The target is the Photosynthesis system II assembly factor Ycf48/Hcf136-like domain-containing protein from an Ignavibacteriales bacterium.

Target sequence: MIGWSVGFNGFIIKTTDGGASWFSQSNTALTTKTLYGVYALDQNTVFVVGNTGTVLKSTDGGATFAQVNLGGITSADYRAVRFTDANTGYVVGAKHRIIRTTDGGTTWTQLYEVSSTSRILWDIDFNSAGVGVAVGTDTVAFRSTDGGATWNSFFLPGKWSRS

Starting minibinder: LDENLKYEFASLFIPKTKAQALDMLQKAFAKLIKDNGLEMRIEESESDAGDGLKNFQIKSFLYLPQ

In silico complex, binder last:
């Protein structure tokens, strides 16, 4: 049983024995930014996201990570990462930003943002029919009915905290 | 409430059950919680990529109870 936990100061730990022991996969030369999200496609392919444009990818089960080159996408604080299959994934965070990959995390495109840095998406999820919802600090949320290719805002009834 | 928050972690587990994922989480932070007198609150999200337990994600919030 495999797991990862990430947090402040570039903290990354892994277990391969069902949590009986945990070992560090942190690399402070790579990053000391706060990490907010982790997702694994399988035991080898792992993504970690966090503050200040941090998007890390590993293909060796977290033994090494590399910062993904986001190209012309400006730096932002990221809060969650989710893949819907081995090729298609999403990262969300500050500015209500949504970025998408269709090549397994090698390249990313920005689908959406607003100008305000105080508007943050905290989480993103998809159901089995490909309907996605992204939620955050506001009563405004985002929904996709086409598997994450396009997103439209809607109002939640009252502010919704994750639980 | 928020002023007592000391640590925030995100976790991803590949367990056989949700109960196993929670056990792994407790083990990850047991010493930190005990040594600092913390309480842990979690927010969980199931990632359904066709095998609902493969991508079990948890956000953990460790608070001082005072």

All structures here are modeled, so every effect on binding is a prediction, not a measurement.

## Trial 1

What do L12F, N55H, Q57T and F61Y do to the starting design, our first baseline? Binder Leu12 pairs its backbone with target Trp4 and packs against Trp4, Val38, Tyr39 and Ala40. Binder Asn55 hydrogen-bonds to target Tyr39, and Gln57 to Arg82 and the Val38 backbone. Phe61 has no stable contact.

Result: Predicted binding is greatly reduced, and no reliable pose emerges. Lost polar contacts may contribute, but no single mutation can be blamed.

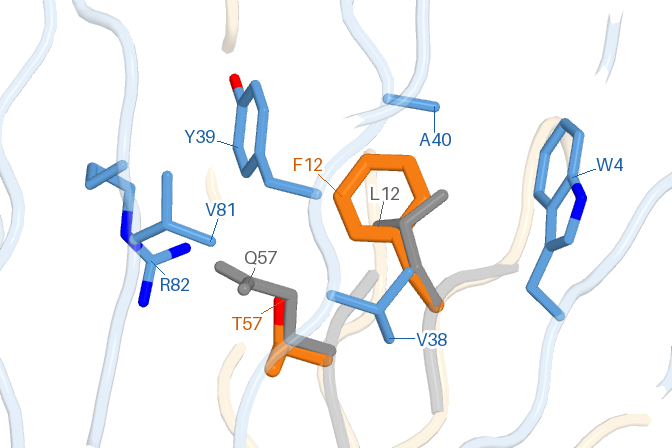
L12F and Q57T near target Trp4, Tyr39 and Arg82, with old side chains gray, new ones orange and target residues blue. In every panel, a dashed line is a polar contact in that particular model; the text goes by what most predictions agree on, which may be fewer bonds.

## Trial 2

How do F13L, M24F, K27H and N55D fare? Binder Phe13 rests on target Gly3 and Trp22, while helix residues Met24 and Lys27 meet the target's Gly19 loop. Asn55 bonds to target Tyr39.

Result: Computed binding drops sharply. The model cannot place the binder confidently, leaving the cause open.

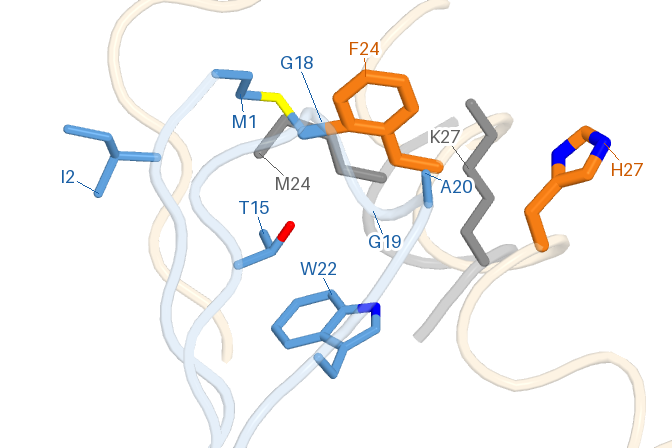
M24F and K27H near target Met1, Gly18 and Gly19.

## Trial 3

What follows from L12V, F13H, E43D and E46Q? Binder Leu12 and Phe13 lie against target Trp4 and Trp22, respectively. Glu43 forms a salt bridge with target Arg162, and Glu46 grazes target Arg82.

Result: The variant is less likely to bind, by the model, and its pose is uncertain. Smaller side chains at 12 and 13 may bury less hydrophobic surface.

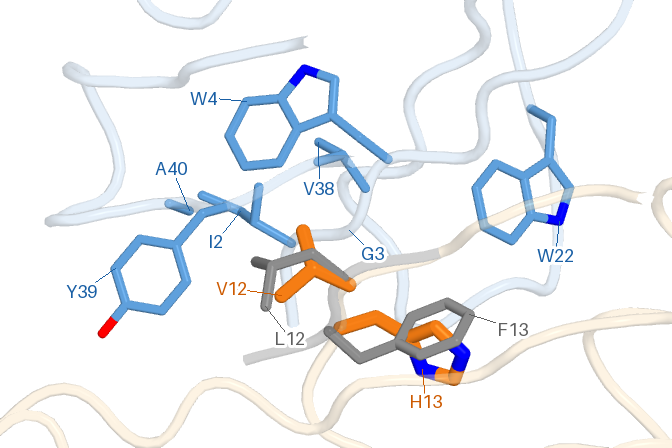
L12V and F13H near target Trp4, Trp22 and Tyr39.

## Trial 4

Do L12I, F29L, E46D and K59R help or hurt? Binder Leu12 sits by target Val38, Phe29 skims target Ser5, and Glu46 brushes target Arg82. Lys59 bonds to the target's Arg79 backbone, close to the like charge of Arg162.

Result: These conservative mutations are predicted to destabilize the complex severely. There is no dependable pose to explain why.

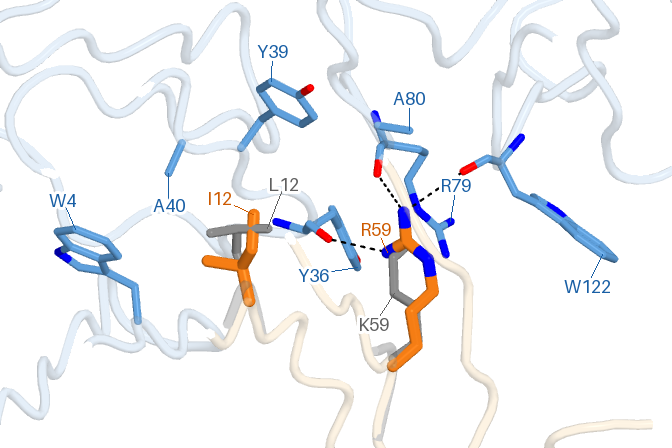
L12I and K59R near target Trp4, Tyr39 and Arg79.

## Trial 5

What about P15A and K54V? Binder Pro15, on the first strand, only grazes target Met1. Lys54, on the third, makes no lasting target contact.

Result: Predicted binding is greatly improved, and both mutations enter the baseline. Ala15 and Val54 add no contacts. Binder Asn55 loses its hold on target Tyr39, while Lys59 no longer crowds target Arg162. The contacts explain little, though relieved repulsion or valine's preference for strands may help.

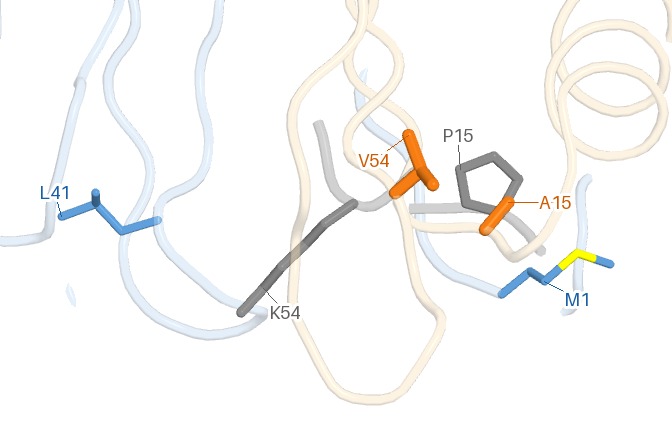
P15A and K54V with target Met1 and Leu41.

## Trial 6

What happens with F9A, A10G, M24F and K27Q? Binder Phe9 covers target Gly7, Phe8 and Phe11, and Ala10 pairs with target Val6 and touches Gly37. Met24 and Lys27 meet target Gly19.

Result: Computed binding falls steeply, with no trustworthy pose. Removing an aromatic ring and adding flexible glycine could both weaken the pairing strand.

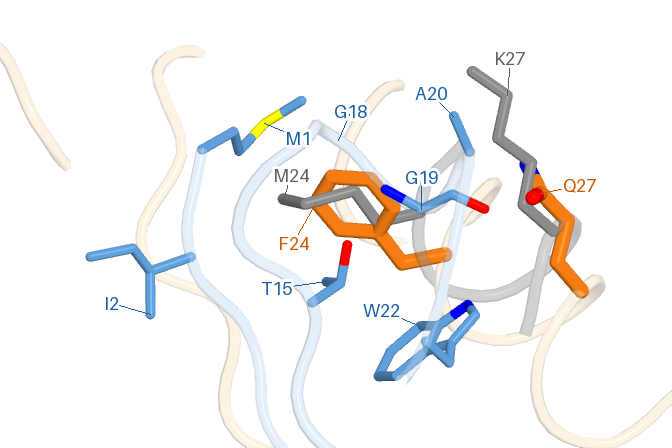
M24F and K27Q near target Met1, Gly18 and Gly19.

## Trial 7

How does leucine do in M24L and Q57L? Binder Met24 touches target Met1, Gly18 and Gly19. In this baseline, Gln57 packs against target Tyr39 and hydrogen-bonds to Arg82 and the backbones of Val38 and Val81.

Result: The complex is predicted to be much less stable. Leu24 gives up target Gly19, and Leu57 keeps only Tyr39. Leucine's side chain cannot hydrogen-bond, so it probably leaves polar target groups unsatisfied.

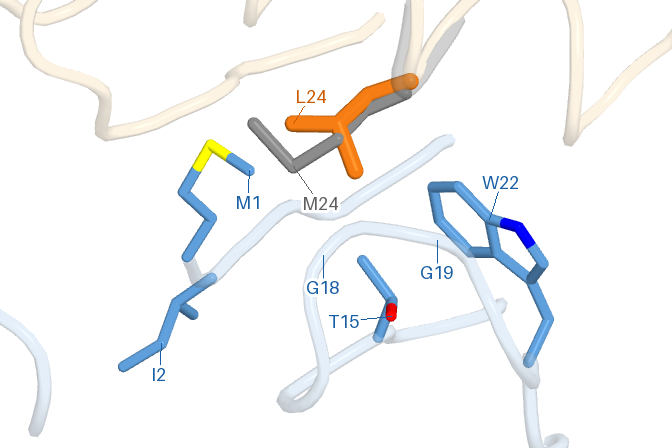
M24L near target Met1, Gly18 and Gly19.

## Trial 8

What do D23L, M24S, Q57N and K59L bring? Binder Asp23 grazes target Gly18, beside Met24's patch. Gln57 bonds to target Val38, Val81 and Arg82, and Lys59 to the backbones of target Arg79 and Trp122.

Result: Predicted binding is reduced. Leu23 has no firm contact, and Ser24 touches target Gly19 and Trp22. Asn57 and Leu59 lose the hydrogen bonds, which likely outweighs a new salt bridge from binder Glu8 to target Arg79.

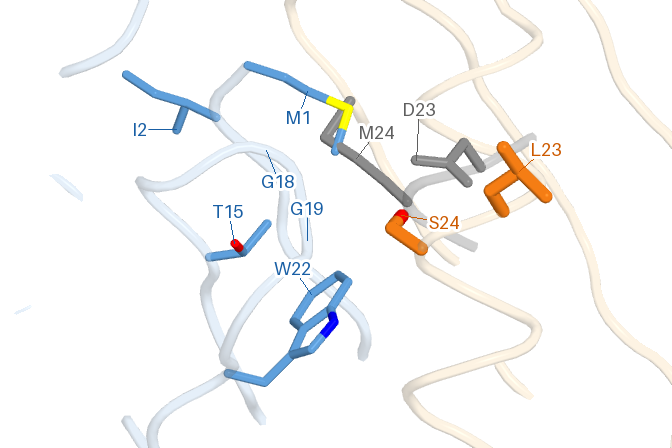
M24S and D23L near target Gly18, Gly19 and Trp22.

## Trial 9

Where do Y7W, I14K, K27E and Q57H lead? Binder Tyr7 leans on target Phe8, Ile14 pairs with target Ile2, and Lys27 touches target Gly19. Gln57 bonds to target Arg82 and nearby backbone.

Result: Computed binding goes down. Trp7 and Glu27 keep the old contacts, and Lys14 adds a hydrogen bond to the target's Ala40 backbone. His57 packs without hydrogen-bonding, which may offset that gain.

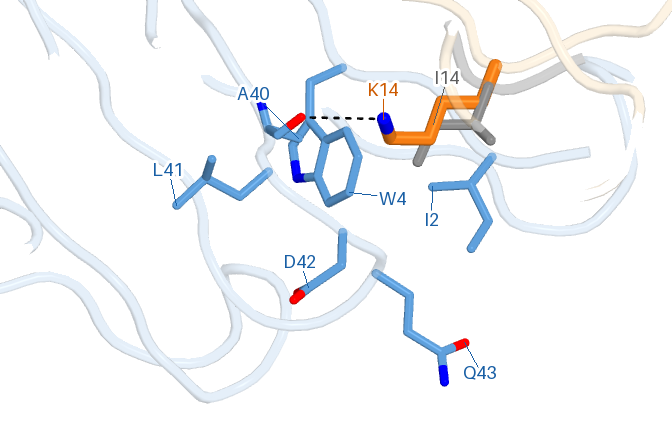
I14K near target Ile2, Ala40 and Asp42.

## Trial 10

What comes of A10V, I14V, A28M and Q57T? Binder Ala10 and Ile14 pair with target Val6 and Ile2, Ala28 touches target Trp22, and Gln57 bonds to target Val38, Val81 and Arg82.

Result: Binding becomes less likely, by the model. Both valines keep their backbone pairing, and Met28 adds target Ser5, Phe11 and Ile13. Thr57 scarcely reaches target Arg82, suggesting that this position needs a longer side chain.

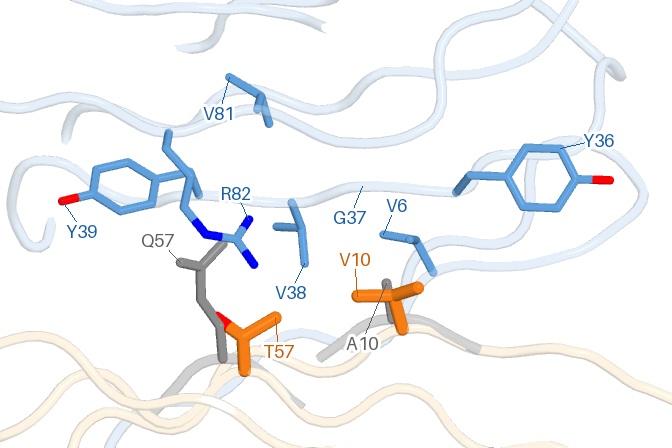
A10V and Q57T near target Val6, Tyr36 and Arg82.

## Trial 11

How do F9V, I14T, A28G and K59H play out? Binder Phe9 covers target Phe8 and Phe11, Ile14 pairs with target Ile2, and Ala28 meets target Trp22. Lys59 bonds to target Arg79 and Trp122.

Result: Predicted binding is strongly reduced. Thr14 stays paired, but Val9 touches only target Ser5, Gly28 hardly meets Trp22, and His59 switches to Arg162. Lost aromatic packing is a plausible contributor.

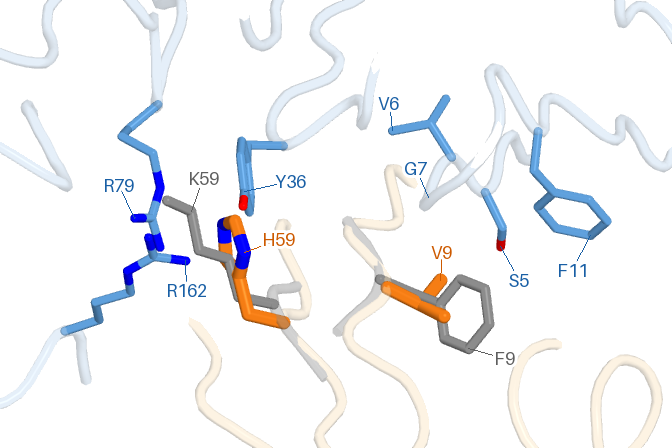
K59H and F9V near target Phe11, Arg79 and Arg162.

## Trial 12

What is the effect of F13A and I14L? Binder Phe13 lies on target Gly3 and Trp22, and Ile14 pairs with target Ile2.

Result: The pair is predicted to destabilize the complex. Leu14 gains target Ala40 and Asp42, while Ala13 loses Trp22. Binder Met24 picks up Gly3 and Trp22, but apparently cannot replace the ring.

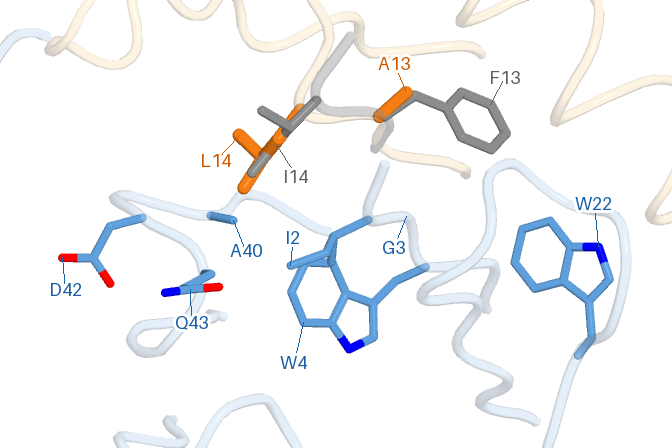
I14L and F13A near target Gly3, Trp22 and Ala40.

## Trial 13

What about E8N, F9W, L12I and F13Y, all on the first strand? Binder Glu8 touches target Tyr36, while Phe9, Leu12 and Phe13 pack against target Phe8, Trp4 and Trp22, respectively.

Result: Computed binding goes far down. Every mutated position keeps its partners, and Trp9 adds target Ser5 and Val6, so the contacts do not explain the loss.

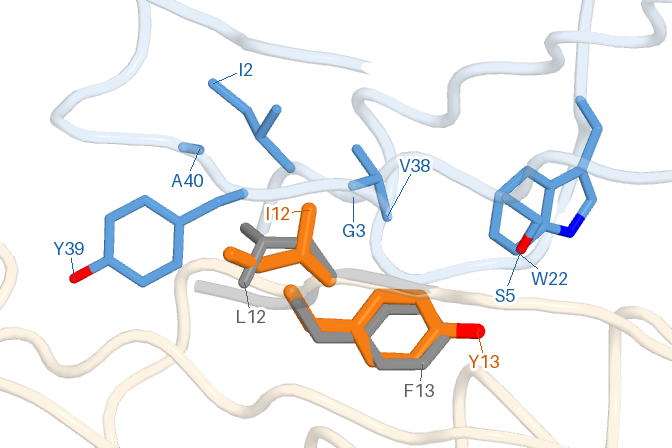
L12I and F13Y near target Gly3, Trp22 and Tyr39.

## Trial 14

Do S11G and D23E matter? Binder Ser11 hydrogen-bonds to target Ser5, and Asp23 just brushes target Gly18.

Result: Predicted binding is reduced. Gly11 loses the hydrogen bond, and Glu23 finds no stable partner. Glycine's missing hydroxyl and added flexibility are the likelier cause.

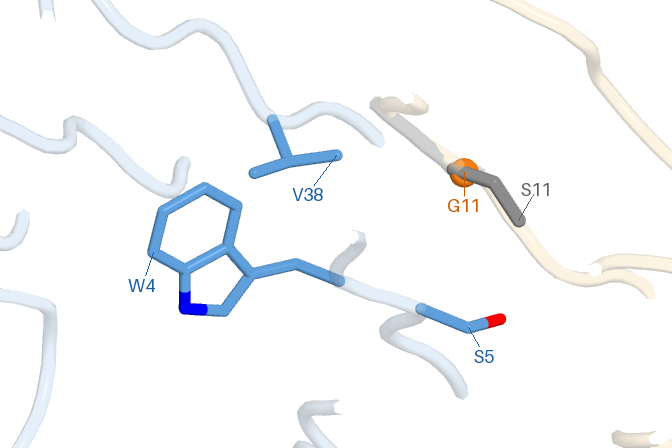
S11G near target Trp4, Ser5 and Val38.

## Trial 15

How does the interface take Q20W, A28I, N55I and K59W? Binder Gln20 touches target Met1, Ala28 meets Trp22, and Asn55 grazes Tyr39 and Ala40. Lys59 bonds to target Arg79 and Trp122.

Result: The variant is far less likely to bind, by the model, and has no convincing pose. Added bulk and the loss of lysine's amino group may both count.

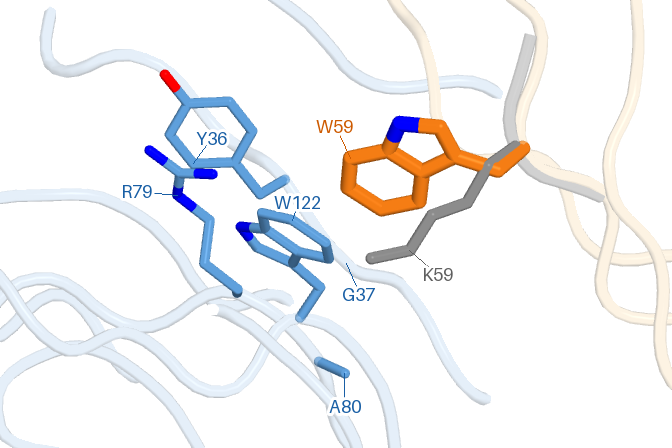
K59W laid onto the baseline's pose, near target Tyr36, Arg79 and Trp122.

## Trial 16

What do F9W, A10F, L12M and S45M do? Binder Phe9, Ala10 and Leu12 lie along the target's Trp4 to Phe8 stretch, with Ala10 against target Gly37. Ser45 hydrogen-bonds to target Arg82.

Result: Computed binding plunges, and the pose is unresolved. A ring at position 10 may crowd the paired strands.

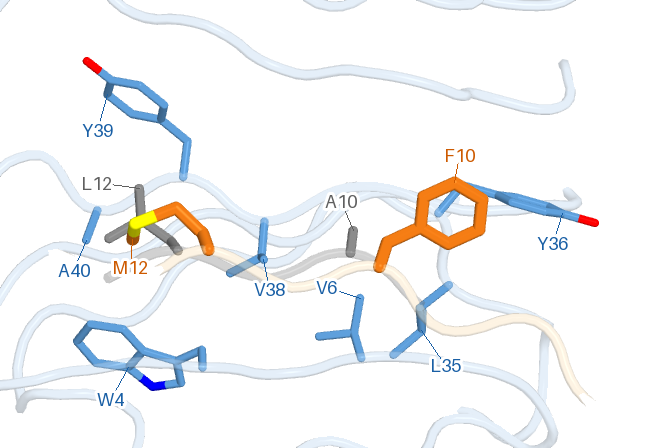
L12M and A10F near target Trp4, Val6 and Tyr36.

## Trial 17

How do the aromatics of L12W and Q57F fare? Binder Leu12 and Gln57 both touch target Tyr39, and Gln57 also bonds to target Val38, Val81 and Arg82.

Result: Predicted binding is reduced. Trp12 stays paired with target Trp4 but loses Tyr39. Phe57 packs against Tyr39 and Arg82, which probably cannot make up for the hydrogen bonds.

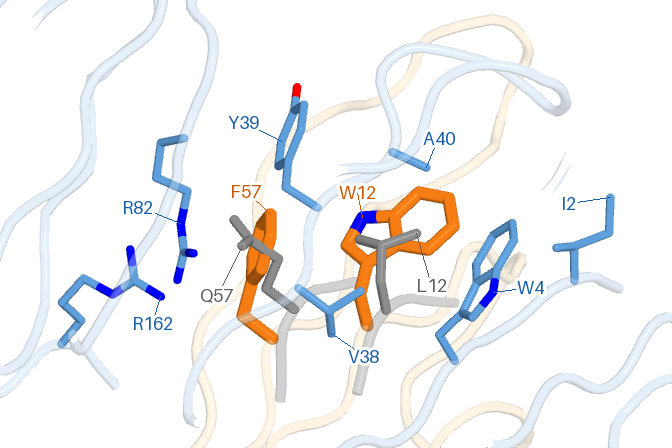
L12W and Q57F near target Trp4, Tyr39 and Arg82.

## Trial 18

What follows from F9M, A10L, Q20L and K59I? Binder Phe9 covers target Phe8 and Phe11, Ala10 meets Gly37, and Gln20 touches Met1. Lys59 bonds to target Arg79 and Trp122.

Result: The set is predicted to destabilize the complex greatly. With no reliable pose, crowding at 10 and lost hydrogen bonds at 59 remain guesses.

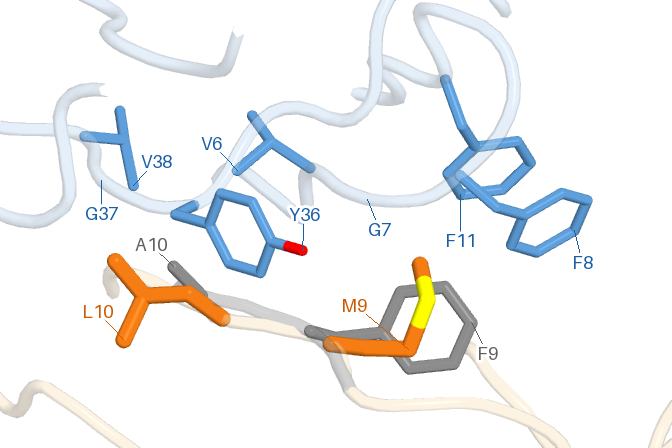
A10L and F9M near target Val6, Phe8 and Gly37.

## Trial 19

What happens with L12F, L32F, Q57E and S60A? Binder Leu12 packs against target Trp4, Val38, Tyr39 and Ala40, and Gln57 bonds to target Val38, Val81 and Arg82. Leu32 and Ser60 have no lasting target contact.

Result: Computed binding goes up, and all four mutations join the baseline. Phe12 keeps the backbone pairing and all its packing except on target Trp4. Phe32 reaches target Phe8, while Ala60 stays clear. Glu57 trades the backbone bonds for a salt bridge with target Arg82.

Charge pairing and aromatic packing plausibly help, though no mutation is isolated. L12F also appears in trial 1, so its company seems to matter. Binder Ser45 and Ser47 lose their hydrogen bonds here, as in several poorer variants, so those bonds appear dispensable.

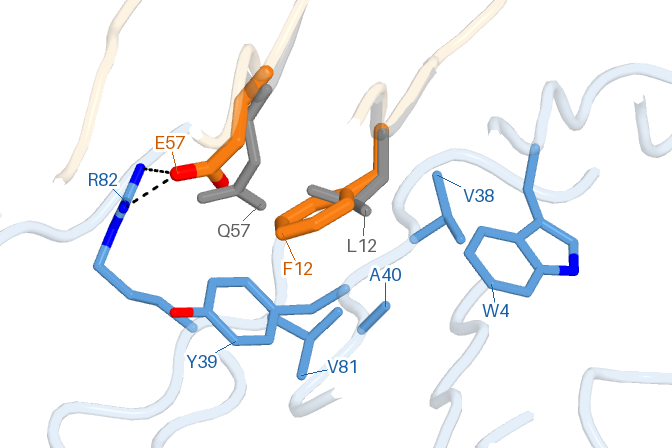
L12F and Q57E near target Trp4, Tyr39 and Arg82.

## What the target wants

The best design carries L12F, P15A, L32F, K54V, Q57E and S60A. Its interface is confidently modeled, and its predicted binding is greatly improved over the start.

Final sequence: LDENLKYEFASFFIAKTKAQALDMLQKAFAKFIKDNGLEMRIEESESDAGDGLVNFEIKAFLYLPQ

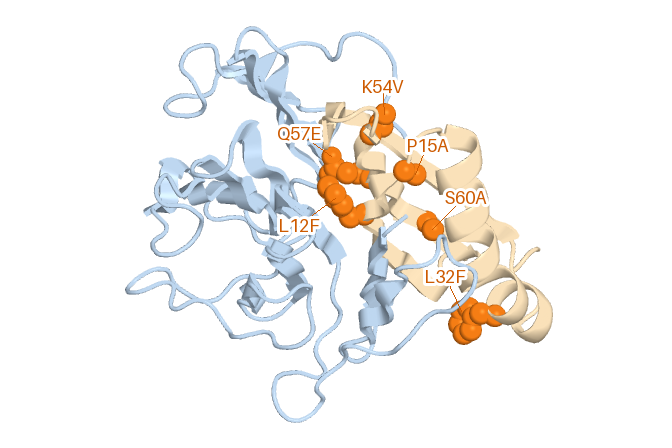
The final complex, with the target pale blue, the binder pale orange and side chains that differ from the start as orange spheres.

The predictions favor a binder strand whose positions 10, 12 and 14 pair with the backbones of target Val6, Trp4 and Ile2. Along it, they favor phenylalanine at 9 and 13 against target aromatics, small alanine at 10, serine at 11 for target Ser5, and leucine or phenylalanine at 12. The binder's helix adds packing, with Met24 on target Met1, Ala28 on Trp22 and Phe32 on Phe8.

Near target Arg82, the predictions favor a long polar side chain at binder position 57, glutamine or glutamate. Lysine at 59 supplies hydrogen bonds to the target backbone. Ala15 and Val54 bring the largest predicted gain together, despite little direct contact.

Most evidence comes from grouped mutations, but the predictions disfavor glycine in the pairing strand, bulk at 10, smaller side chains at 9 or 13, and hydrophobic replacements at 57 or 59.